# Reading a nanobody interface on a HicB-family antitoxin

The surface covered here is a mixed one. A strand offers an exposed aromatic side chain and an acidic one, the loops beside it carry more acidic residues, and a neighbouring helix presents a nonpolar stripe that ends in polar and basic residues. The target is a HicB-family protein, the antitoxin component of a toxin-antitoxin system. The binder is a nanobody, a single antibody domain that reaches its target mainly through three loops, CDR1 to CDR3.

Target sequence: MQRIFYPCEISQDEEGYQVQFTDFPEGFTDGDSLEEAITNARDLLGALLFSYLKHGKDLPSATVPEDSSKNVYFIEAWPDLIRDKVSNQAVKKTLTIPKWLNDIAEERNVNFSAVLQRGIKEYCGL

Starting nanobody sequence: EVQLVESGGGLVQAGGSLRLSCVASGIIFSNNPMAWYRQPPGNERDWVATIGRKHTGYADSVKGRFTVSRDNAKNTLYLQMNSLEPEDTATYYCWDLWNNIWGQGTLVTVSS

A model of the two together, with the target as the first chain:
Amino acid sequence: MQRIFYPCEISQDEEGYQVQFTDFPEGFTDGDSLEEAITNARDLLGALLFSYLKHGKDLPSATVPEDSSKNVYFIEAWPDLIRDKVSNQAVKKTLTIPKWLNDIAEERNVNFSAVLQRGIKEYCGL
Amino acid sequence: EVQLVESGGGLVQAGGSLRLSCVASGIIFSNNPMAWYRQPPGNERDWVATIGRKHTGYADSVKGRFTVSRDNAKNTLYLQMNSLEPEDTATYYCWDLWNNIWGQGTLVTVSS
């Protein structure tokens, strides 16, 4: 499984941190802190790659920024994983949980599939 | 359950102005990254503008002419379009990046 790094410029001003991906004109986001900006950049890159692949567009090549004075960060992506997500259909999983927890969840109208997906993403750092 | 509804499109003469709205329901709108895209007739959707927490970004083709903004109290995203050109003719869509939800679109036609 091959990973790729896309460069982005992260610059600070009095309002926080701006992010601009070199290879994606639409690859703009921001954050209140450097850590938040990097997290948002990672999420944005994932969403952009998903959109490109879903619509059959070629991914742009990663460019090395020429200007060494700029604050460049490299954001990791896994295109093959994203291709799998684009083509992936829902998979049934048969699971068991304690009755007391199930009864609370049903009373609260919990969407088991949504909660499970969120939990898996959090656990895997996605 | 979460919905985005665009409005404000219409027919306008070149050089004119138009303000689009995108109202969100079923979500907490505050600080979600939001974007405007447009789909010219017979073409794919193109990015127009993005508003993050504090910053905005624009496609080169609209920079200086379009302004994206939002009113969190009204759960509304705006796109102010000035100095419109026939090339701006498109269906305009708003997109909520975090929820990955698109609106239905509002048509803008700029006549020469």

Residues are numbered sequentially along each chain shown, so the nanobody numbers do not follow an antibody scheme. All structures here are computed, and so are the affinity changes, which come from a model that scores predicted interfaces; nothing was measured.

In the starting complex, CDR2 lay along the target's strand and loops. Binder H55 contacted D13, E15, G16, Q18, F28 and D30, while binder R53 paired with the acidic D32 and E36. Framework residue W47 rested on P25 and E26. CDR3 faced the helix, with binder L97 against L44. Each mutant below is compared with the reference, meaning the best design so far.

## CDR3 over the helix

The first mutant carried W98M, near the tip of CDR3. Predicted affinity increased, and M98 entered the reference. W98 had only grazed target N40 and D43, whereas M98 settled against D43. A likely reason is size: the slimmer, still nonpolar methionine may fit more easily here than the broad indole ring.

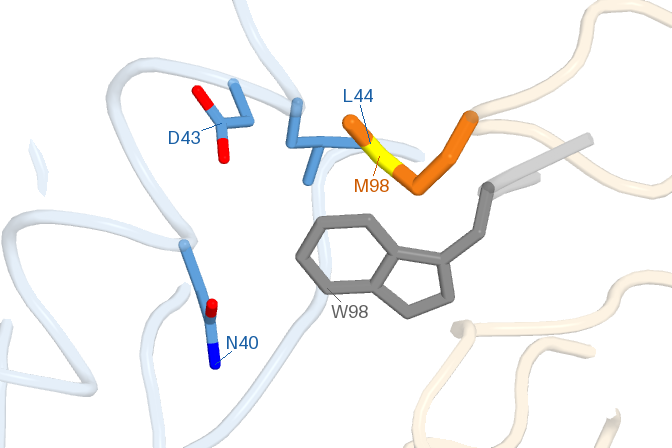
Close-up of W98M, with the old side chain in gray, the new one in orange and target residues N40, D43 and L44 in blue. Throughout, dashed lines are the polar contacts of just the one model drawn; the text goes by what most predictions agree on, which may be fewer bonds.

Next came N100D, two residues further along the same loop. Predicted affinity increased again, so D100 joined M98 in the reference. N100 had leaned on target F50. D100 instead hydrogen-bonded to target S51 and H55 and formed a salt bridge with target K54, a pairing of opposite charges that probably contributed. Neighbours shifted too: M98 now also touched L44 and A47, and the side chain of binder T50 gained a hydrogen bond to the backbone of E26.

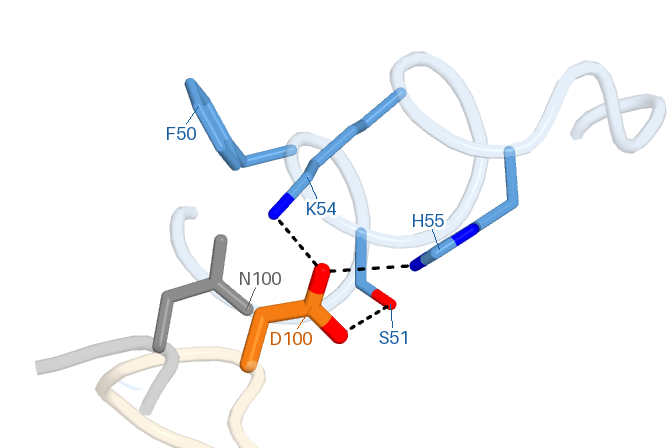
Close-up of N100D, showing target residues F50, S51, K54 and H55.

## CDR2 along the strand

T50S trimmed one methyl group from a residue at the start of CDR2. Predicted affinity decreased, and T50 was kept. S50 still touched target F28 but lost the hydrogen bond to the backbone of E26, and D100 lost its bond to target H55. Serine can hydrogen-bond as threonine does, so the missing methyl may matter mainly by making the side chain less well held.

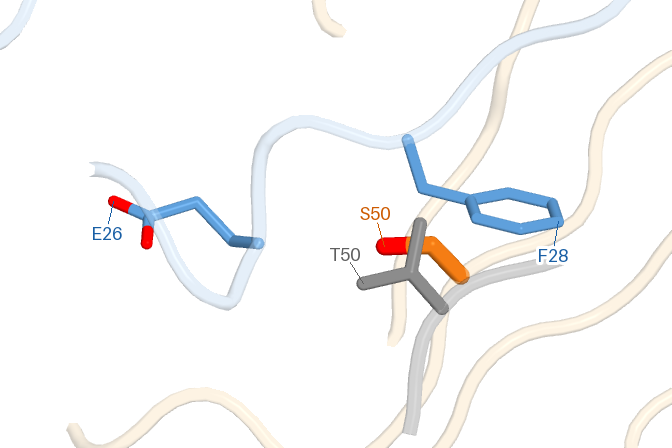
Close-up of T50S, showing target residues E26 and F28.

H55F replaced the CDR2 residue with the most target contacts. Here predicted affinity decreased, leaving H55 in the reference. F55 covered much the same surface, including F28, and its backbone still hydrogen-bonded to D30. What disappeared were the side-chain hydrogen bonds to D13 and D30. Phenylalanine can fill the space but cannot replace that polar pairing, which is the probable cost.

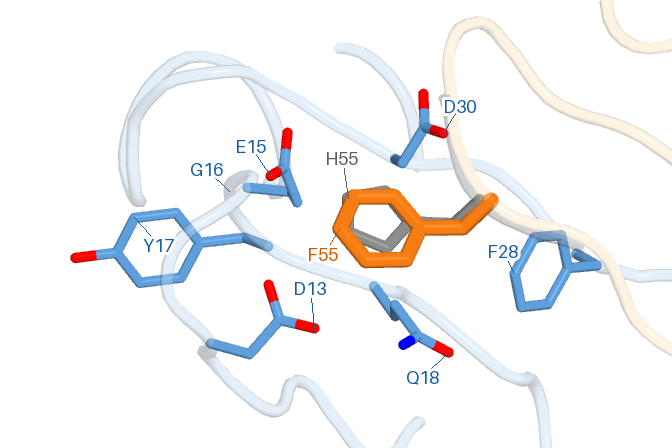
Close-up of H55F, showing target residues D13, E15, G16, Y17, Q18, F28 and D30.

## Between the helix and the strand

L97E put an acidic side chain in the middle of CDR3. Predicted affinity decreased sharply, and the reference stayed as it was. E97 remained against L44 and even gained a hydrogen bond to that residue's backbone. Yet M98 lost L44 and A47, and T50 lost its bond to E26. A charged group beside a nonpolar leucine is a plausible source of the penalty.

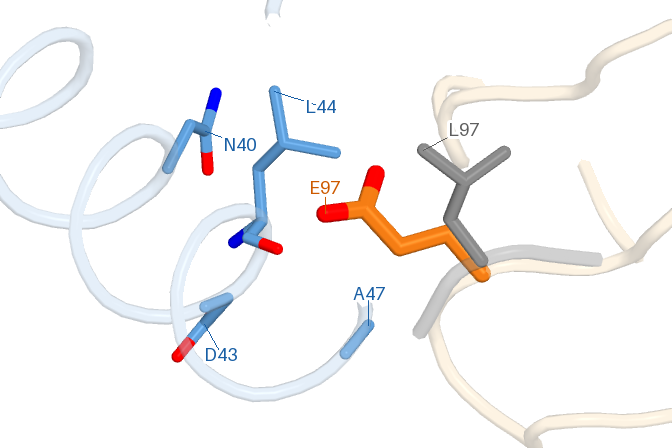
Close-up of L97E, with the old binder laid onto the new pose and target residues N40, D43, L44 and A47 shown.

G52R introduced a long, positively charged side chain in CDR2, where glycine had lain close to F28 and D30. The predicted affinity decrease was large, so G52 remained. R52 did make new contacts, with a hydrogen bond to T29 and packing against T29 and D30. Around it, however, T50 lost its bond to E26, the backbone of R53 lost its bond to D30, and H55 moved off G16. The bulk of arginine probably disturbed its neighbours more than its own contacts repaid.

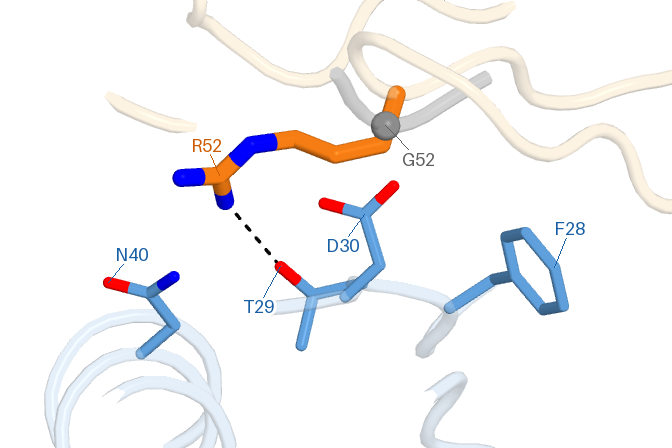
Close-up of G52R, showing target residues F28, T29, D30 and N40.

R53D reversed the charge at the next CDR2 position. Predicted affinity was essentially unchanged, and R53 was retained. The salt bridges to D32 and E36 were gone, and D53 now sat near D32 with the same charge, which would normally be unfavourable. The backbone hydrogen bond to D30 survived. The contacts do not explain why losing the salt bridges cost so little.

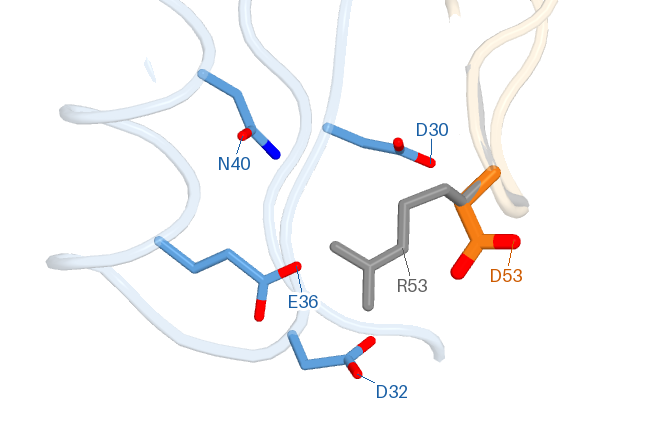
Close-up of R53D, showing target residues D30, D32, E36 and N40.

M98Q returned to the CDR3 tip with a side chain of similar length but polar character. Predicted affinity decreased, and M98 stayed. Q98 only skimmed D43 and no longer touched L44 or A47; D100 also lost its bond to target H55. An amide is less at home than a thioether against leucine and alanine, which may account for the drop.

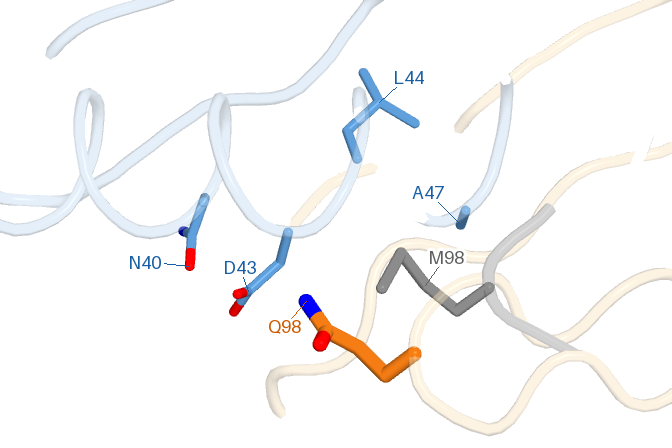
Close-up of M98Q, showing target residues N40, D43, L44 and A47.

L97F kept its position nonpolar but made it larger and aromatic. This, too, decreased predicted affinity, so L97 was kept. F97 reached both L44 and A47, but M98 lost those same two residues and T50 lost its bond to E26. The extra size seems to have gained one contact at the expense of others nearby.

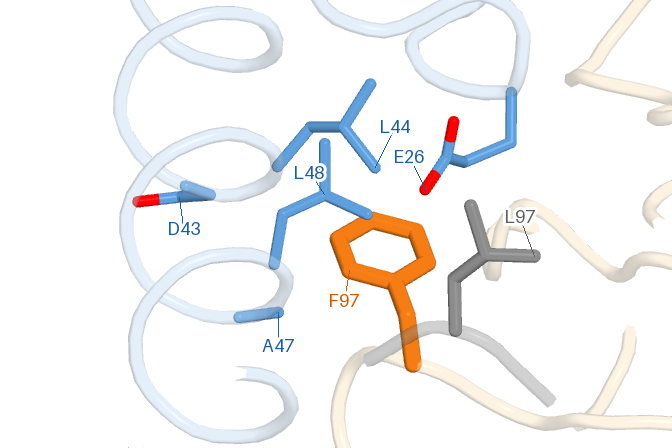
Close-up of L97F, showing target residues E26, D43, L44, A47 and L48.

G57K added a long side chain near the end of CDR2, where glycine had little to offer the target. Predicted affinity increased, and K57 was carried forward alongside M98 and D100. K57 lay against F28, which G57 had scarcely reached. The likely benefit is simply a side chain covering more of that exposed ring.

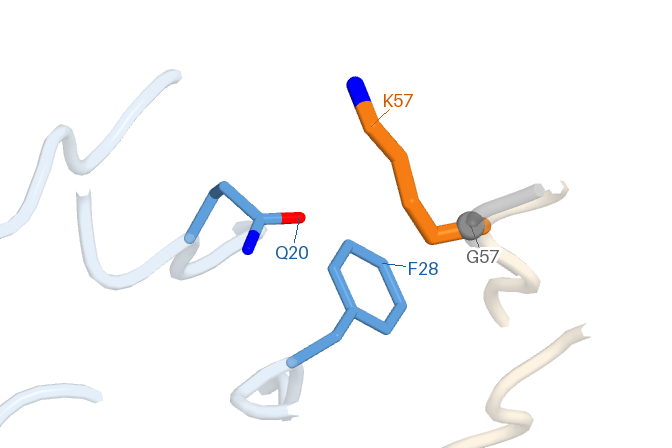
Close-up of G57K, showing target residues Q20 and F28.

D100E lengthened the acidic side chain in CDR3 by one carbon while keeping its charge. Predicted affinity decreased, and D100 remained. E100 kept its hydrogen bond to S51 but lost the one to target H55 and the salt bridge with target K54. Since the charge was the same, the longer reach is the probable problem.

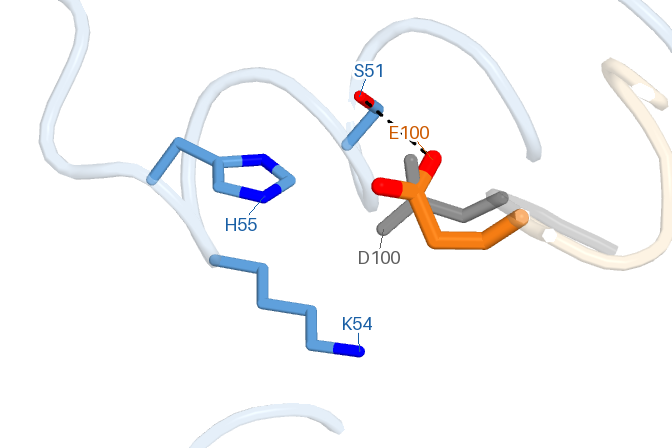
Close-up of D100E, showing target residues S51, K54 and H55.

## CDR1 and the neighbouring CDR2 glycine

P33V changed a CDR1 residue beside F28, T29 and L44. Predicted affinity held steady, so P33 stayed. V33 packed against L44, while contact with L48 passed from W95 to L97. One modest nonpolar side chain stood in for another, and the small rearrangement appears to have balanced out.

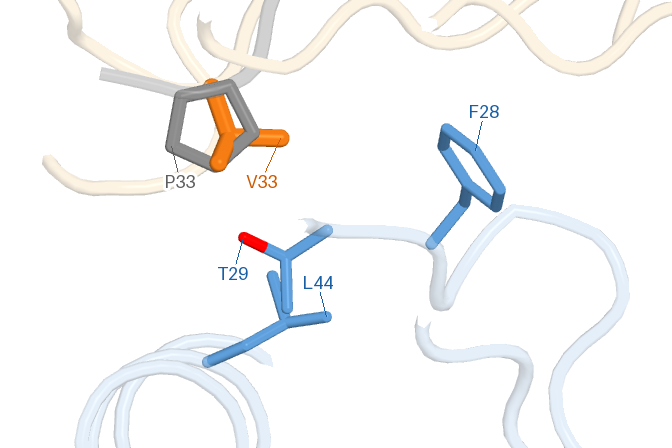
Close-up of P33V, showing target residues F28, T29 and L44.

G52A added just a methyl group at the CDR2 glycine. It left predicted affinity about level, and G52 was kept. A52 touched F28, T29 and D30 without any recorded loss among its neighbours. That fits the idea that this spot has room for a small side chain but not for one as large as arginine.

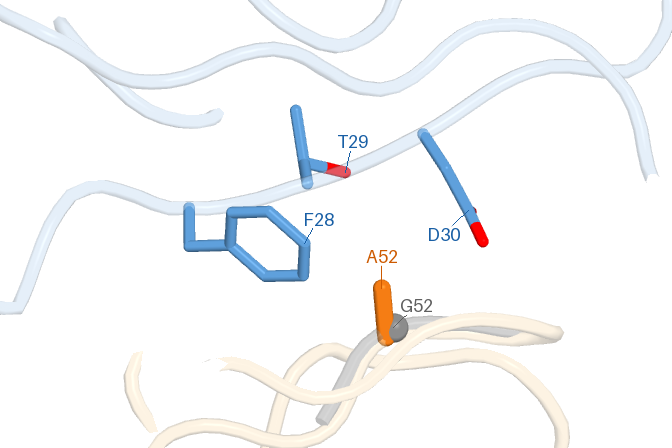
Close-up of G52A, showing target residues F28, T29 and D30.

## Back to the nonpolar stripe

L97I swapped leucine for a branched residue of the same size. There was no clear change in predicted affinity, and L97 held its place. I97 kept L44 and added L48. Similar size and greasiness probably explain the similar result.

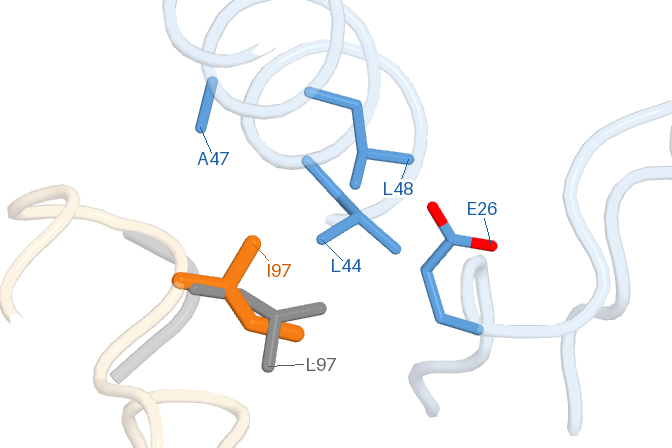
Close-up of L97I, showing target residues E26, L44, A47 and L48.

M98I made a comparable exchange at the CDR3 tip. Predicted affinity barely moved, so M98 was retained. I98 kept its contact with L44 but gave up D43 and A47, and D100 lost its bond to target H55. Staying nonpolar against L44 may have offset those losses.

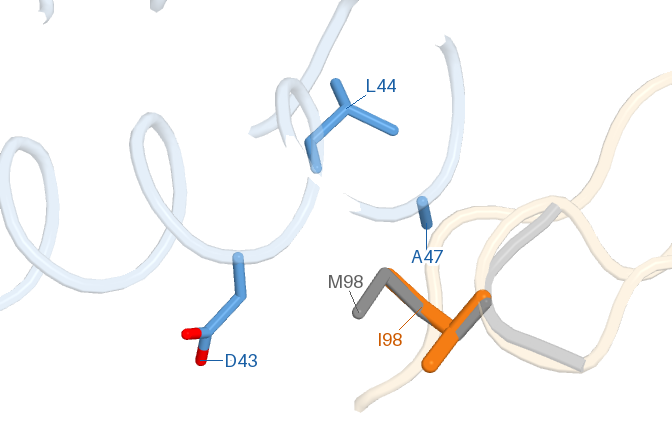
Close-up of M98I, showing target residues D43, L44 and A47.

## The acidic edge and the exposed ring

R53A cut the CDR2 arginine back to a methyl group. The predicted affinity was about the same, and R53 remained. Both salt bridges, to D32 and E36, vanished, while the backbone hydrogen bond to D30 persisted. That shared backbone bond may be what matters most at this position.

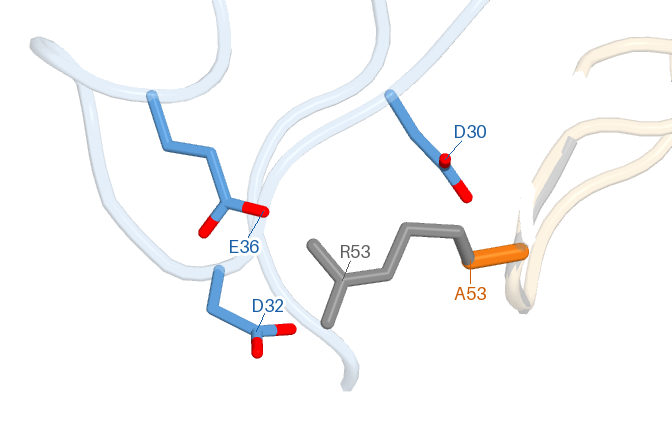
Close-up of R53A, showing target residues D30, D32 and E36.

R53H put an aromatic, weakly basic side chain in the same place. Once more predicted affinity was nearly unaltered, and the reference kept R53. H53 made neither salt bridge, yet its backbone still bonded to D30, consistent with a position that tolerates varied side chains.

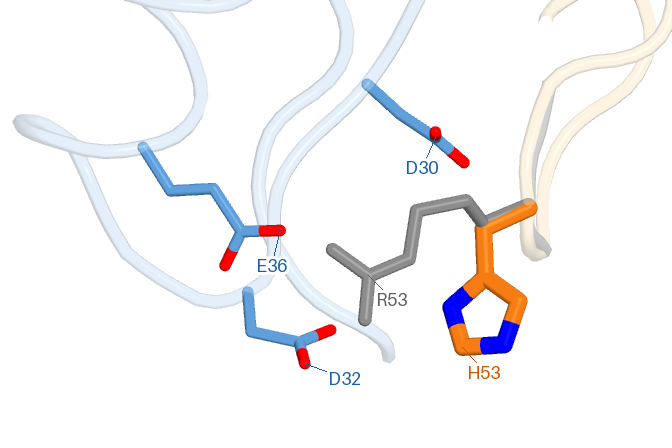
Close-up of R53H, showing target residues D30, D32 and E36.

K57S shortened the CDR2 side chain over F28 and removed its charge. Predicted affinity stayed roughly where it was, and K57 was kept. S57 still touched F28 and gained a hydrogen bond to Q20. Contact with the ring, rather than lysine's charge, may therefore be the useful feature.

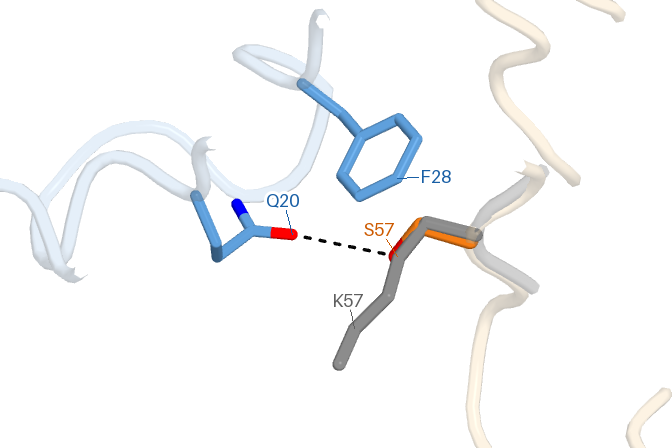
Close-up of K57S, showing target residues Q20 and F28.

L97D placed a short acidic side chain against the helix. Predicted affinity decreased by a large margin, and L97 stayed. D97 still touched L44, but Y37 lost contact with E26, T50 lost its bond to that residue's backbone, and binder K54 lost its salt bridge with D32. As with glutamate, a negative charge facing leucine is a reasonable suspect.

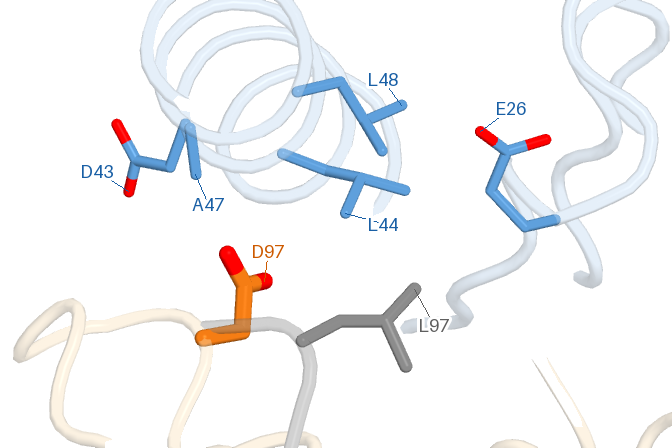
Close-up of L97D, showing target residues E26, D43, L44, A47 and L48.

## The complete interface

The best design overall is the reference left after that last mutant: the starting nanobody with W98M/N100D/G57K. Its predicted affinity is far higher than that of the start.

Final nanobody sequence: EVQLVESGGGLVQAGGSLRLSCVASGIIFSNNPMAWYRQPPGNERDWVATIGRKHTKYADSVKGRFTVSRDNAKNTLYLQMNSLEPEDTATYYCWDLMNDIWGQGTLVTVSS

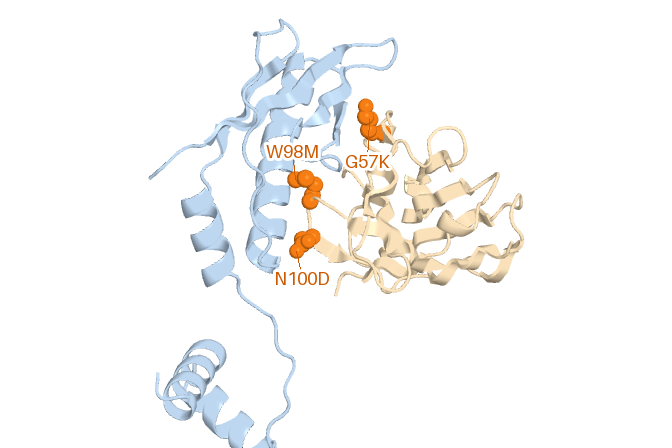
The whole final complex, with the target in pale blue, the binder in pale orange and the side chains that differ from the start as orange spheres.

## What this target wants from a binder

Along the helix, the predictions favor a medium-sized nonpolar side chain at binder position 97, facing L44. Leucine and isoleucine were equivalent, phenylalanine was worse, and either acid was much worse. Position 98 also favors a slim nonpolar residue, methionine or isoleucine, over glutamine; tryptophan was weaker than methionine in the starting context. At position 100, aspartate suits the polar and basic end of the helix, near S51, K54 and H55. Glutamate has the same charge but was predicted to do less well.

Along the strand, binder H55 earns its place by pairing with D13 and D30 as well as covering F28, and T50 was preferred to serine. Position 57 favors a side chain that touches F28, with lysine and serine about equal. Position 52 should stay small: alanine was tolerated, arginine was not.

Position 53 is more permissive, since salt bridges to D32 and E36 brought no clear predicted gain over alanine, histidine or even aspartate. Position 33 accepted valine in place of proline. The main things to avoid are acids against L44, bulk where CDR2 runs close to the strand, and the assumption that a new contact must help: several mutants gained one while their neighbours lost others, and were still predicted to bind less well.